# Mutational variants of a minibinder against RecX

The target was the regulatory protein RecX from Bacteroidota.

Target sequence: MILQKPFPGKEIALQKLQRYCAFQERCHQEVRQKLYELSVYGDLQEEIVAELISENFLNEERFARTYARGKFRTRSWGRIRIQQELKQRKVSEYCIRKGMEEIEEEEYLKALQKIIAKKQAELAGEEEFAARQKTAQYAMRKGFESELIWAILRE

Starting binder sequence: QDEDENADFSTPRGRRIKARGLRRLAALRQRANRNNGEDFDEDEEDDPDNPAVVRKGFAKFPELAKFAKYFFLN

All structures and binding effects described here were computed, not measured.

1. The variant combining leucine 22 to glutamate and arginine 29 to lysine seemed, in prediction, to bind far less strongly than the starting design, which remained the running best. In the binder's first helix, Leu22 had packed against target Gln18, Arg19, Ala22 and Phe57, while Arg29 had contacted target Phe23 and hydrogen-bonded to its backbone. The variant could not be placed reliably on the target. Burying a carboxylate in place of leucine was plausibly costly, but the two mutations were not tested separately.

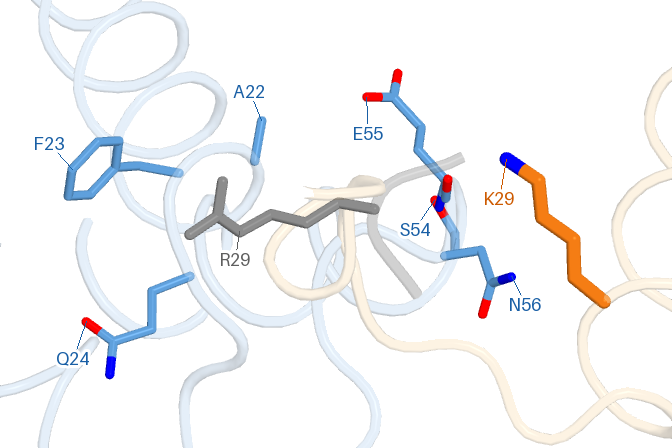
Arginine 29 to lysine, overlaid on the earlier pose, with the old side chain gray, the new one orange and target residues, including Ala22, Phe23 and Gln24, blue. The close-ups each come from a single predicted structure, whose polar contacts are dashed; the description keeps to bonds found in a majority of the models.

2. The arginine 23 to lysine variant was predicted to engage the target about as strongly as the running best did, and was not kept. Lys23, in the binder's first helix, still lay against target Glu55 and Phe57 but lacked the arginine's salt bridge to Glu55, suggesting that this bridge contributed little.

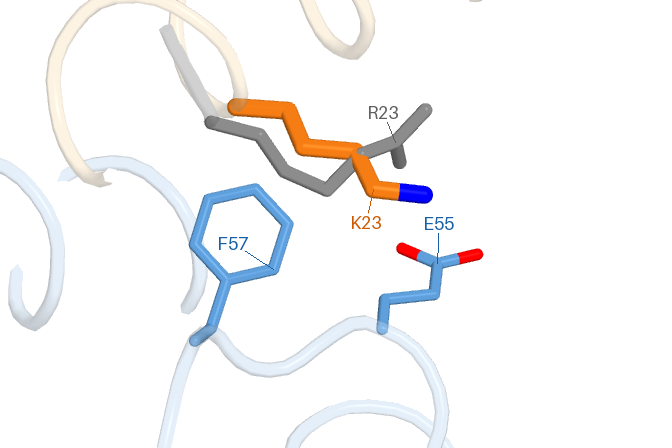
Arginine 23 to lysine, with target Glu55 and Phe57.

3. Glutamine 30 to arginine was assessed, and the predicted verdict was a gain, making this variant the running best. Both side chains packed against target Arg62 from the first helix, the arginine bringing two positive charges close together. Elsewhere, binder Arg34 gained packing and binder Asp39 a salt bridge, both with target Arg69. The contacts at position 30 itself did not explain the improvement.

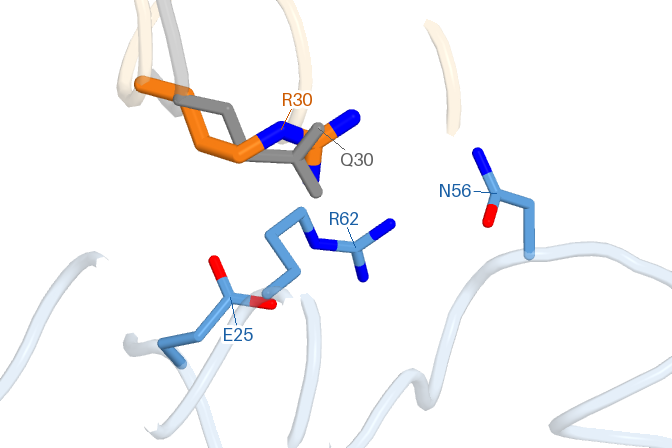
Glutamine 30 to arginine, with target Glu25, Asn56 and Arg62.

4. The aspartate 43 to tyrosine variant appeared, as modelled, to bind about as strongly as the running best, and was set aside. This binder loop position exchanged a salt bridge with target Arg75 for packing against target Gln24, Phe63 and Tyr67. Nearby, binder Asp41 gained a salt bridge, while binder Asp39 and Phe40 lost contacts, so the changes may have cancelled out.

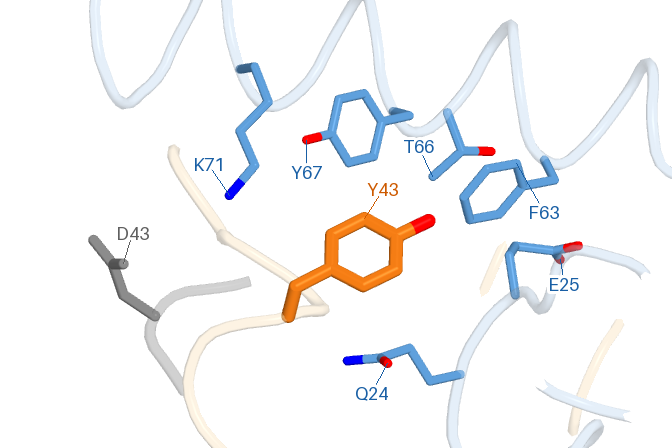
Aspartate 43 to tyrosine, with the old binder overlaid on the new pose near target Gln24, Phe63 and Tyr67.

5. The arginine 15 to serine variant was computed to engage the target less strongly than the running best did, and was rejected. Arg15, in the binder's first helix, had packed against target Glu11 and Gln15 and formed a salt bridge with Glu11. Serine made only a hydrogen bond to Gln15 and was probably too short to reach the glutamate.

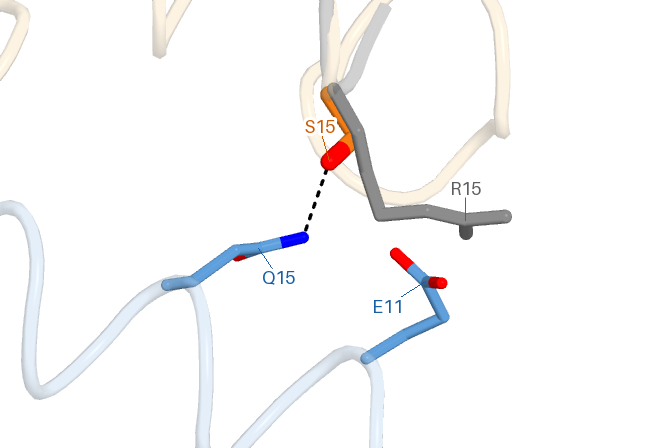
Arginine 15 to serine, with target Glu11 and Gln15.

6. For aspartate 43 to asparagine, the predicted verdict was neutral, and the running best stood. The uncharged amide gave up the salt bridge to target Arg75 and made no persistent contact instead. That bridge appeared dispensable, perhaps because the binder loop carried other acidic residues.

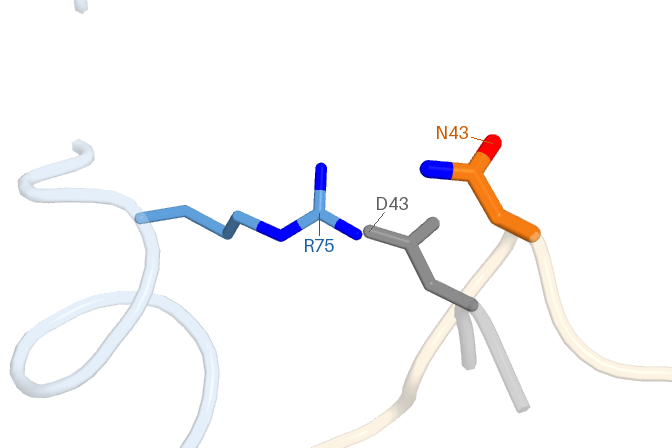
Aspartate 43 to asparagine, with target Arg75.

7. The aspartate 46 to serine variant seemed, in prediction, to bind more strongly than the running best, and replaced it. Asp46, in the binder loop, had formed a salt bridge with target Arg26 but also lay near the negative charge of target Glu30. Serine hydrogen-bonded to target Gln24 and Arg26, packed against Gln24 and added a backbone hydrogen bond with Arg26. Binder Asp47 also gained a salt bridge to target Lys34, and binder Pro48 gained packing against target Arg19. The small, neutral hydroxyl side chain probably relieved repulsion and let the loop fit more closely.

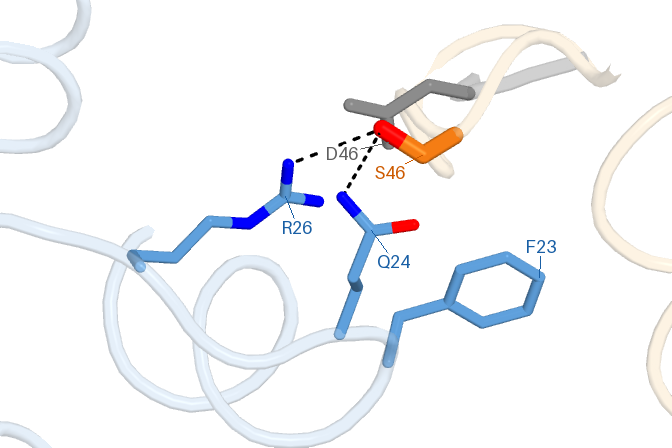
Aspartate 46 to serine, with target Phe23, Gln24 and Arg26.

8. The arginine 15 to lysine variant was predicted to engage the target about as strongly as the running best did, and was not adopted. Lysine still rested against target Glu11, though without the salt bridge or the contact with target Gln15. Together with the serine result, this suggested that a long, basic side chain mattered more than the particular bridge.

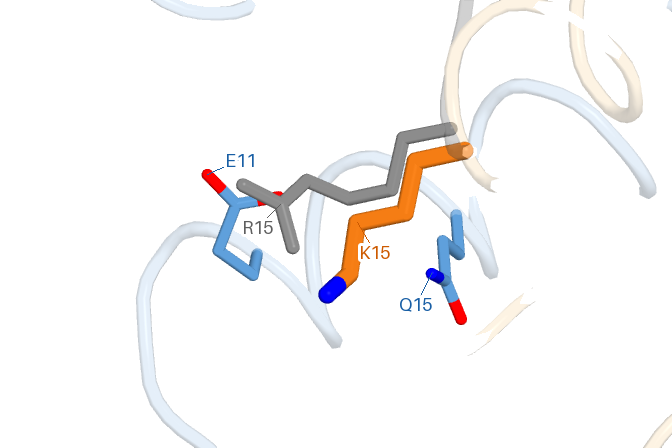
Arginine 15 to lysine, with target Glu11 and Gln15.

9. Leucine 25 to phenylalanine received a computed verdict of a gain and was carried forward. Leu25, in the binder's first helix, had made no lasting target contact, whereas the larger ring reached target Ala22. Binder Arg29 gained a hydrogen bond to that alanine's backbone, and binder Lys18 now lay against target Arg19 despite their like charges. Added nonpolar packing was a likely source of the benefit.

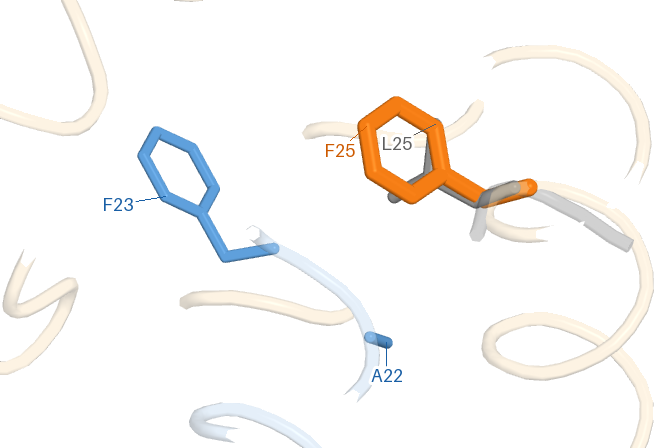
Leucine 25 to phenylalanine, with target Ala22 and Phe23.

10. The asparagine 33 to glutamine variant appeared, as modelled, to bind about as strongly as the running best, which was retained. Neither amide made a stable target contact from this first-helix position. The salt bridge between binder Asp39 and target Arg69 disappeared without evident cost.

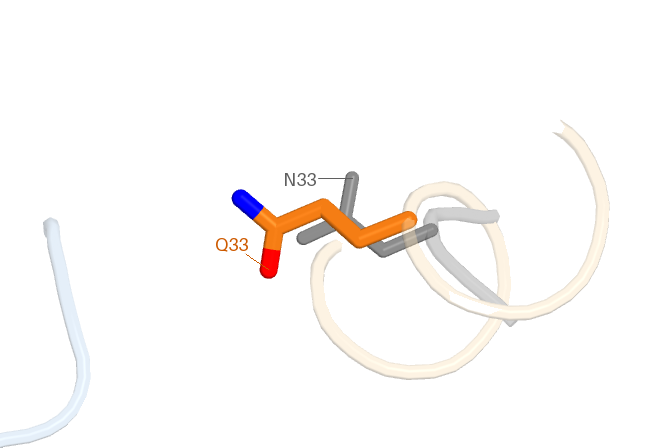
Asparagine 33 to glutamine, with no target residue near enough to be drawn.

11. The variant combining lysine 18 to glutamine and glycine 37 to proline was predicted to engage the target more strongly than the running best did, and both mutations were kept. In the binder's first helix, Lys18 had pressed against the similarly charged target Arg19; glutamine instead packed against and hydrogen-bonded to target Gln15. In the binder loop, Pro37 rested on target Arg73, which glycine had only grazed. Binder Asp49 also gained a salt bridge to target Lys16. Reduced repulsion, new packing and a stiffer loop could each have helped, and neither mutation could be credited alone.

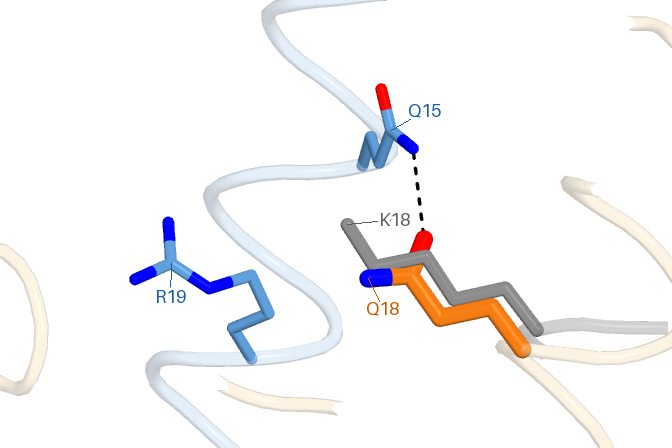
Lysine 18 to glutamine, with target Gln15 and Arg19.

12. For proline 48 to tryptophan, the predicted verdict was a large loss, and proline was retained. Pro48, in the binder loop, had nestled against target Arg19, Tyr20 and Phe23. Tryptophan kept the backbone hydrogen bond to Arg19 but packed only against Phe23, and binder Ser46 lost its hold on target Gln24. The bulky indole probably fitted poorly where the compact, rigid proline had positioned the loop.

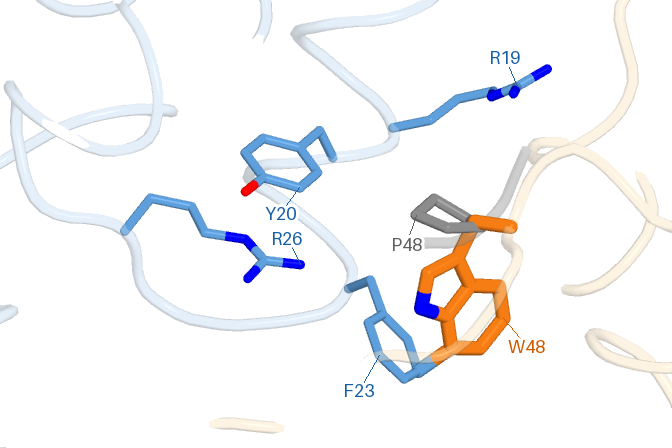
Proline 48 to tryptophan, with target Arg19, Tyr20, Phe23 and Arg26.

13. The tyrosine 70 to tryptophan variant seemed, in prediction, to bind far less strongly than the running best, and was discarded. Tyr70, in the binder's third helix, had only brushed target Arg19, and tryptophan made no persistent contact, so direct contacts did not explain so large an effect. Binder Pro48 and Phe71 both lost packing against target Arg19, hinting that the larger ring disturbed the surrounding structure.

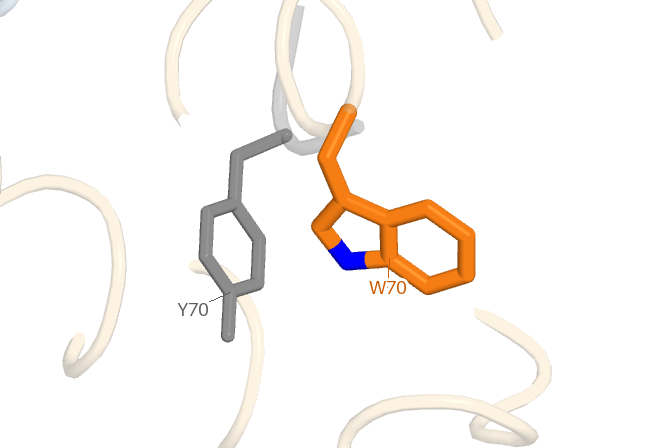
Tyrosine 70 to tryptophan, with the old binder overlaid on the new pose and no target residue near enough to be drawn.

14. The alanine 19 to arginine variant was computed to engage the target about as strongly as the running best did, and was not kept. From the first helix, arginine preserved the contact with target Phe57, reached target Gln18 and formed a salt bridge with target Glu55. The cost of ordering and desolvating a long, charged side chain may have offset these additions.

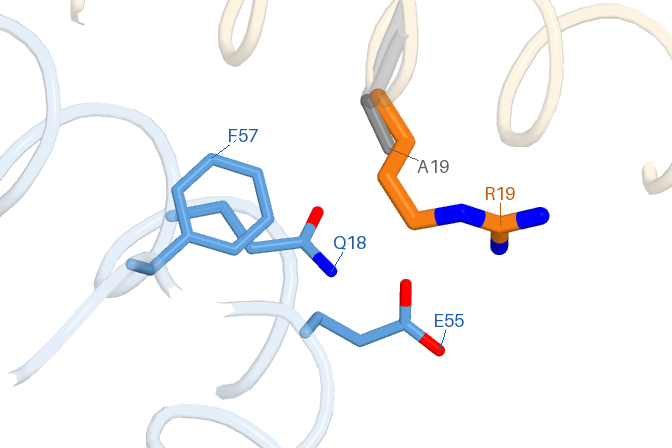
Alanine 19 to arginine, with target Gln18, Glu55 and Phe57.

15. Arginine 23 to phenylalanine drew a neutral predicted verdict, leaving the running best unchanged. The ring lay against target Phe57, as arginine had, and also touched target Asn56, while binder Ala19 lost its contact with Phe57. The position appeared to accept either a long basic side chain or an aromatic one.

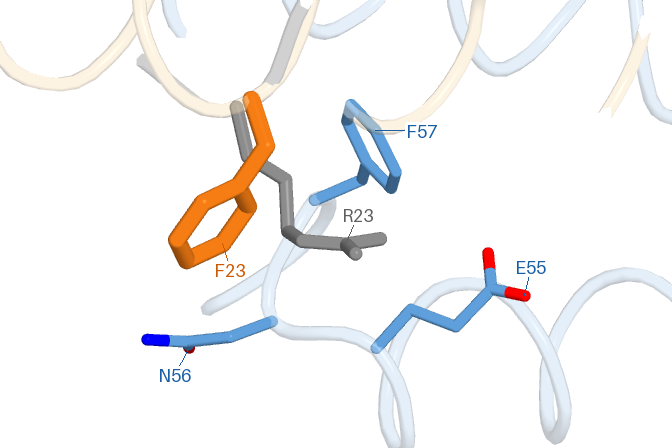
Arginine 23 to phenylalanine, with target Glu55, Asn56 and Phe57.

16. The arginine 30 to glutamine variant appeared, as modelled, to bind about as strongly as the running best, so arginine stayed. Glutamine kept the packing against target Arg62 without the like-charge pairing, and binder Glu42 gained contacts with target Gln24. This mutation reversed that of variant 3 at no clear cost, suggesting that arginine's earlier advantage depended on the rest of the sequence.

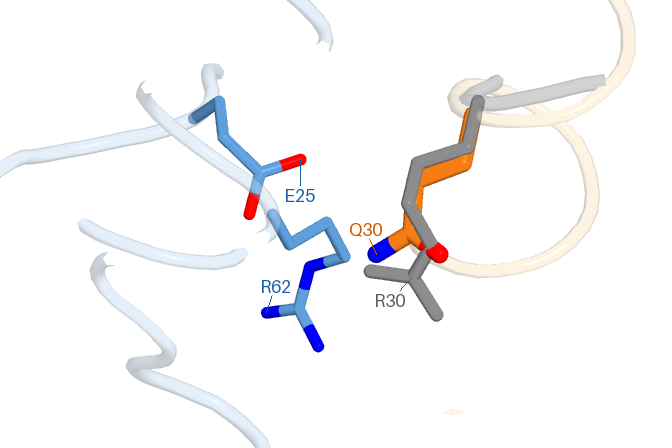
Arginine 30 to glutamine, with target Glu25 and Arg62.

17. The variant combining alanine 26 to valine and proline 48 to glutamine was predicted to engage the target far less strongly than the running best did, and was rejected. Val26, in the binder's first helix, touched target Ala22 as alanine had. Binder Gln48 still packed against target Tyr20 and Phe23 but lost both the packing and the backbone hydrogen bond with target Arg19, and binder Ser46 again parted from target Gln24. The resemblance to variant 12 pointed toward loss of the proline, although a cost from valine could not be excluded.

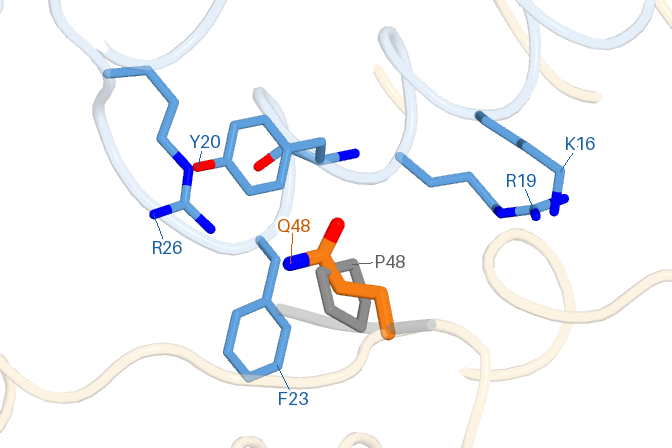
Proline 48 to glutamine, with target residues including Arg19, Tyr20 and Phe23.

18. For phenylalanine 71 to arginine, the computed verdict was a loss, and the running best stood. Phe71, in the binder's third helix, had covered target Arg19, Ala22 and Phe23 and made a backbone hydrogen bond to Arg19. Arginine held no steady contact, although binder Phe72 took over that bond. A positive side chain was probably ill suited to a nonpolar patch bordered by a target arginine.

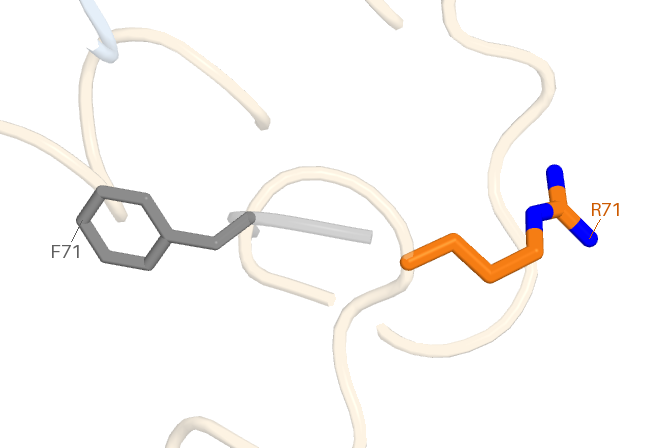
Phenylalanine 71 to arginine, with the old binder overlaid on the new pose and no target residue near enough to be drawn.

The best design overall was variant 11, which was predicted to bind far more strongly than the starting design, with a confidently modelled interface. It carried lysine 18 to glutamine, leucine 25 to phenylalanine, glutamine 30 to arginine, glycine 37 to proline and aspartate 46 to serine.

Final binder sequence: QDEDENADFSTPRGRRIQARGLRRFAALRRRANRNNPEDFDEDEESDPDNPAVVRKGFAKFPELAKFAKYFFLN

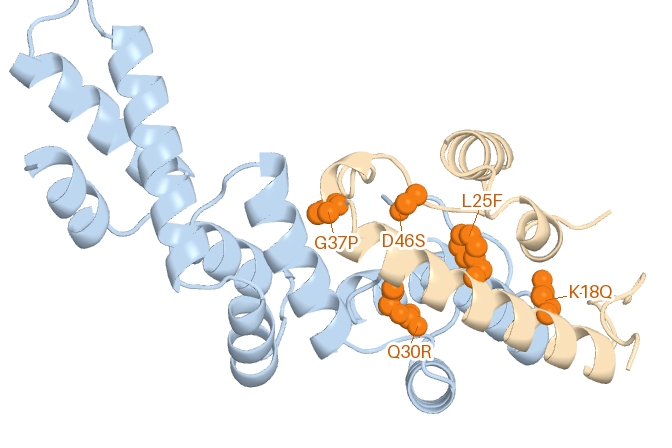
The final complex, with the target pale blue, the binder pale orange and the side chains that differ from the start shown as orange spheres.

The predictions favored a binder that covered target Arg19, Tyr20, Ala22 and Phe23 with well-fitted nonpolar side chains. The clearest support was for proline at binder position 48 and phenylalanine at 25 and 71. Binder Leu22, Ala26 and Arg29 met the same patch, although each was mutated only alongside another residue. Around this core, the predictions favored a small, neutral hydrogen-bonding residue at position 46, facing target Gln24 and Arg26, and a long basic residue at 15, facing target Glu11. A neutral amide at 18 and proline at 37 were favored as a pair.

Acidic binder loop residues complemented the target's lysines and arginines, but individual salt bridges from positions 19, 23 and 43 made little predicted difference. Position 33, and position 30 in the final sequence, also tolerated glutamine. The predictions disfavored replacing binder Pro48, enlarging Tyr70 to tryptophan, shortening Arg15 to serine, placing aspartate at 46 or arginine at 71, and combining glutamate at 22 with lysine at 29.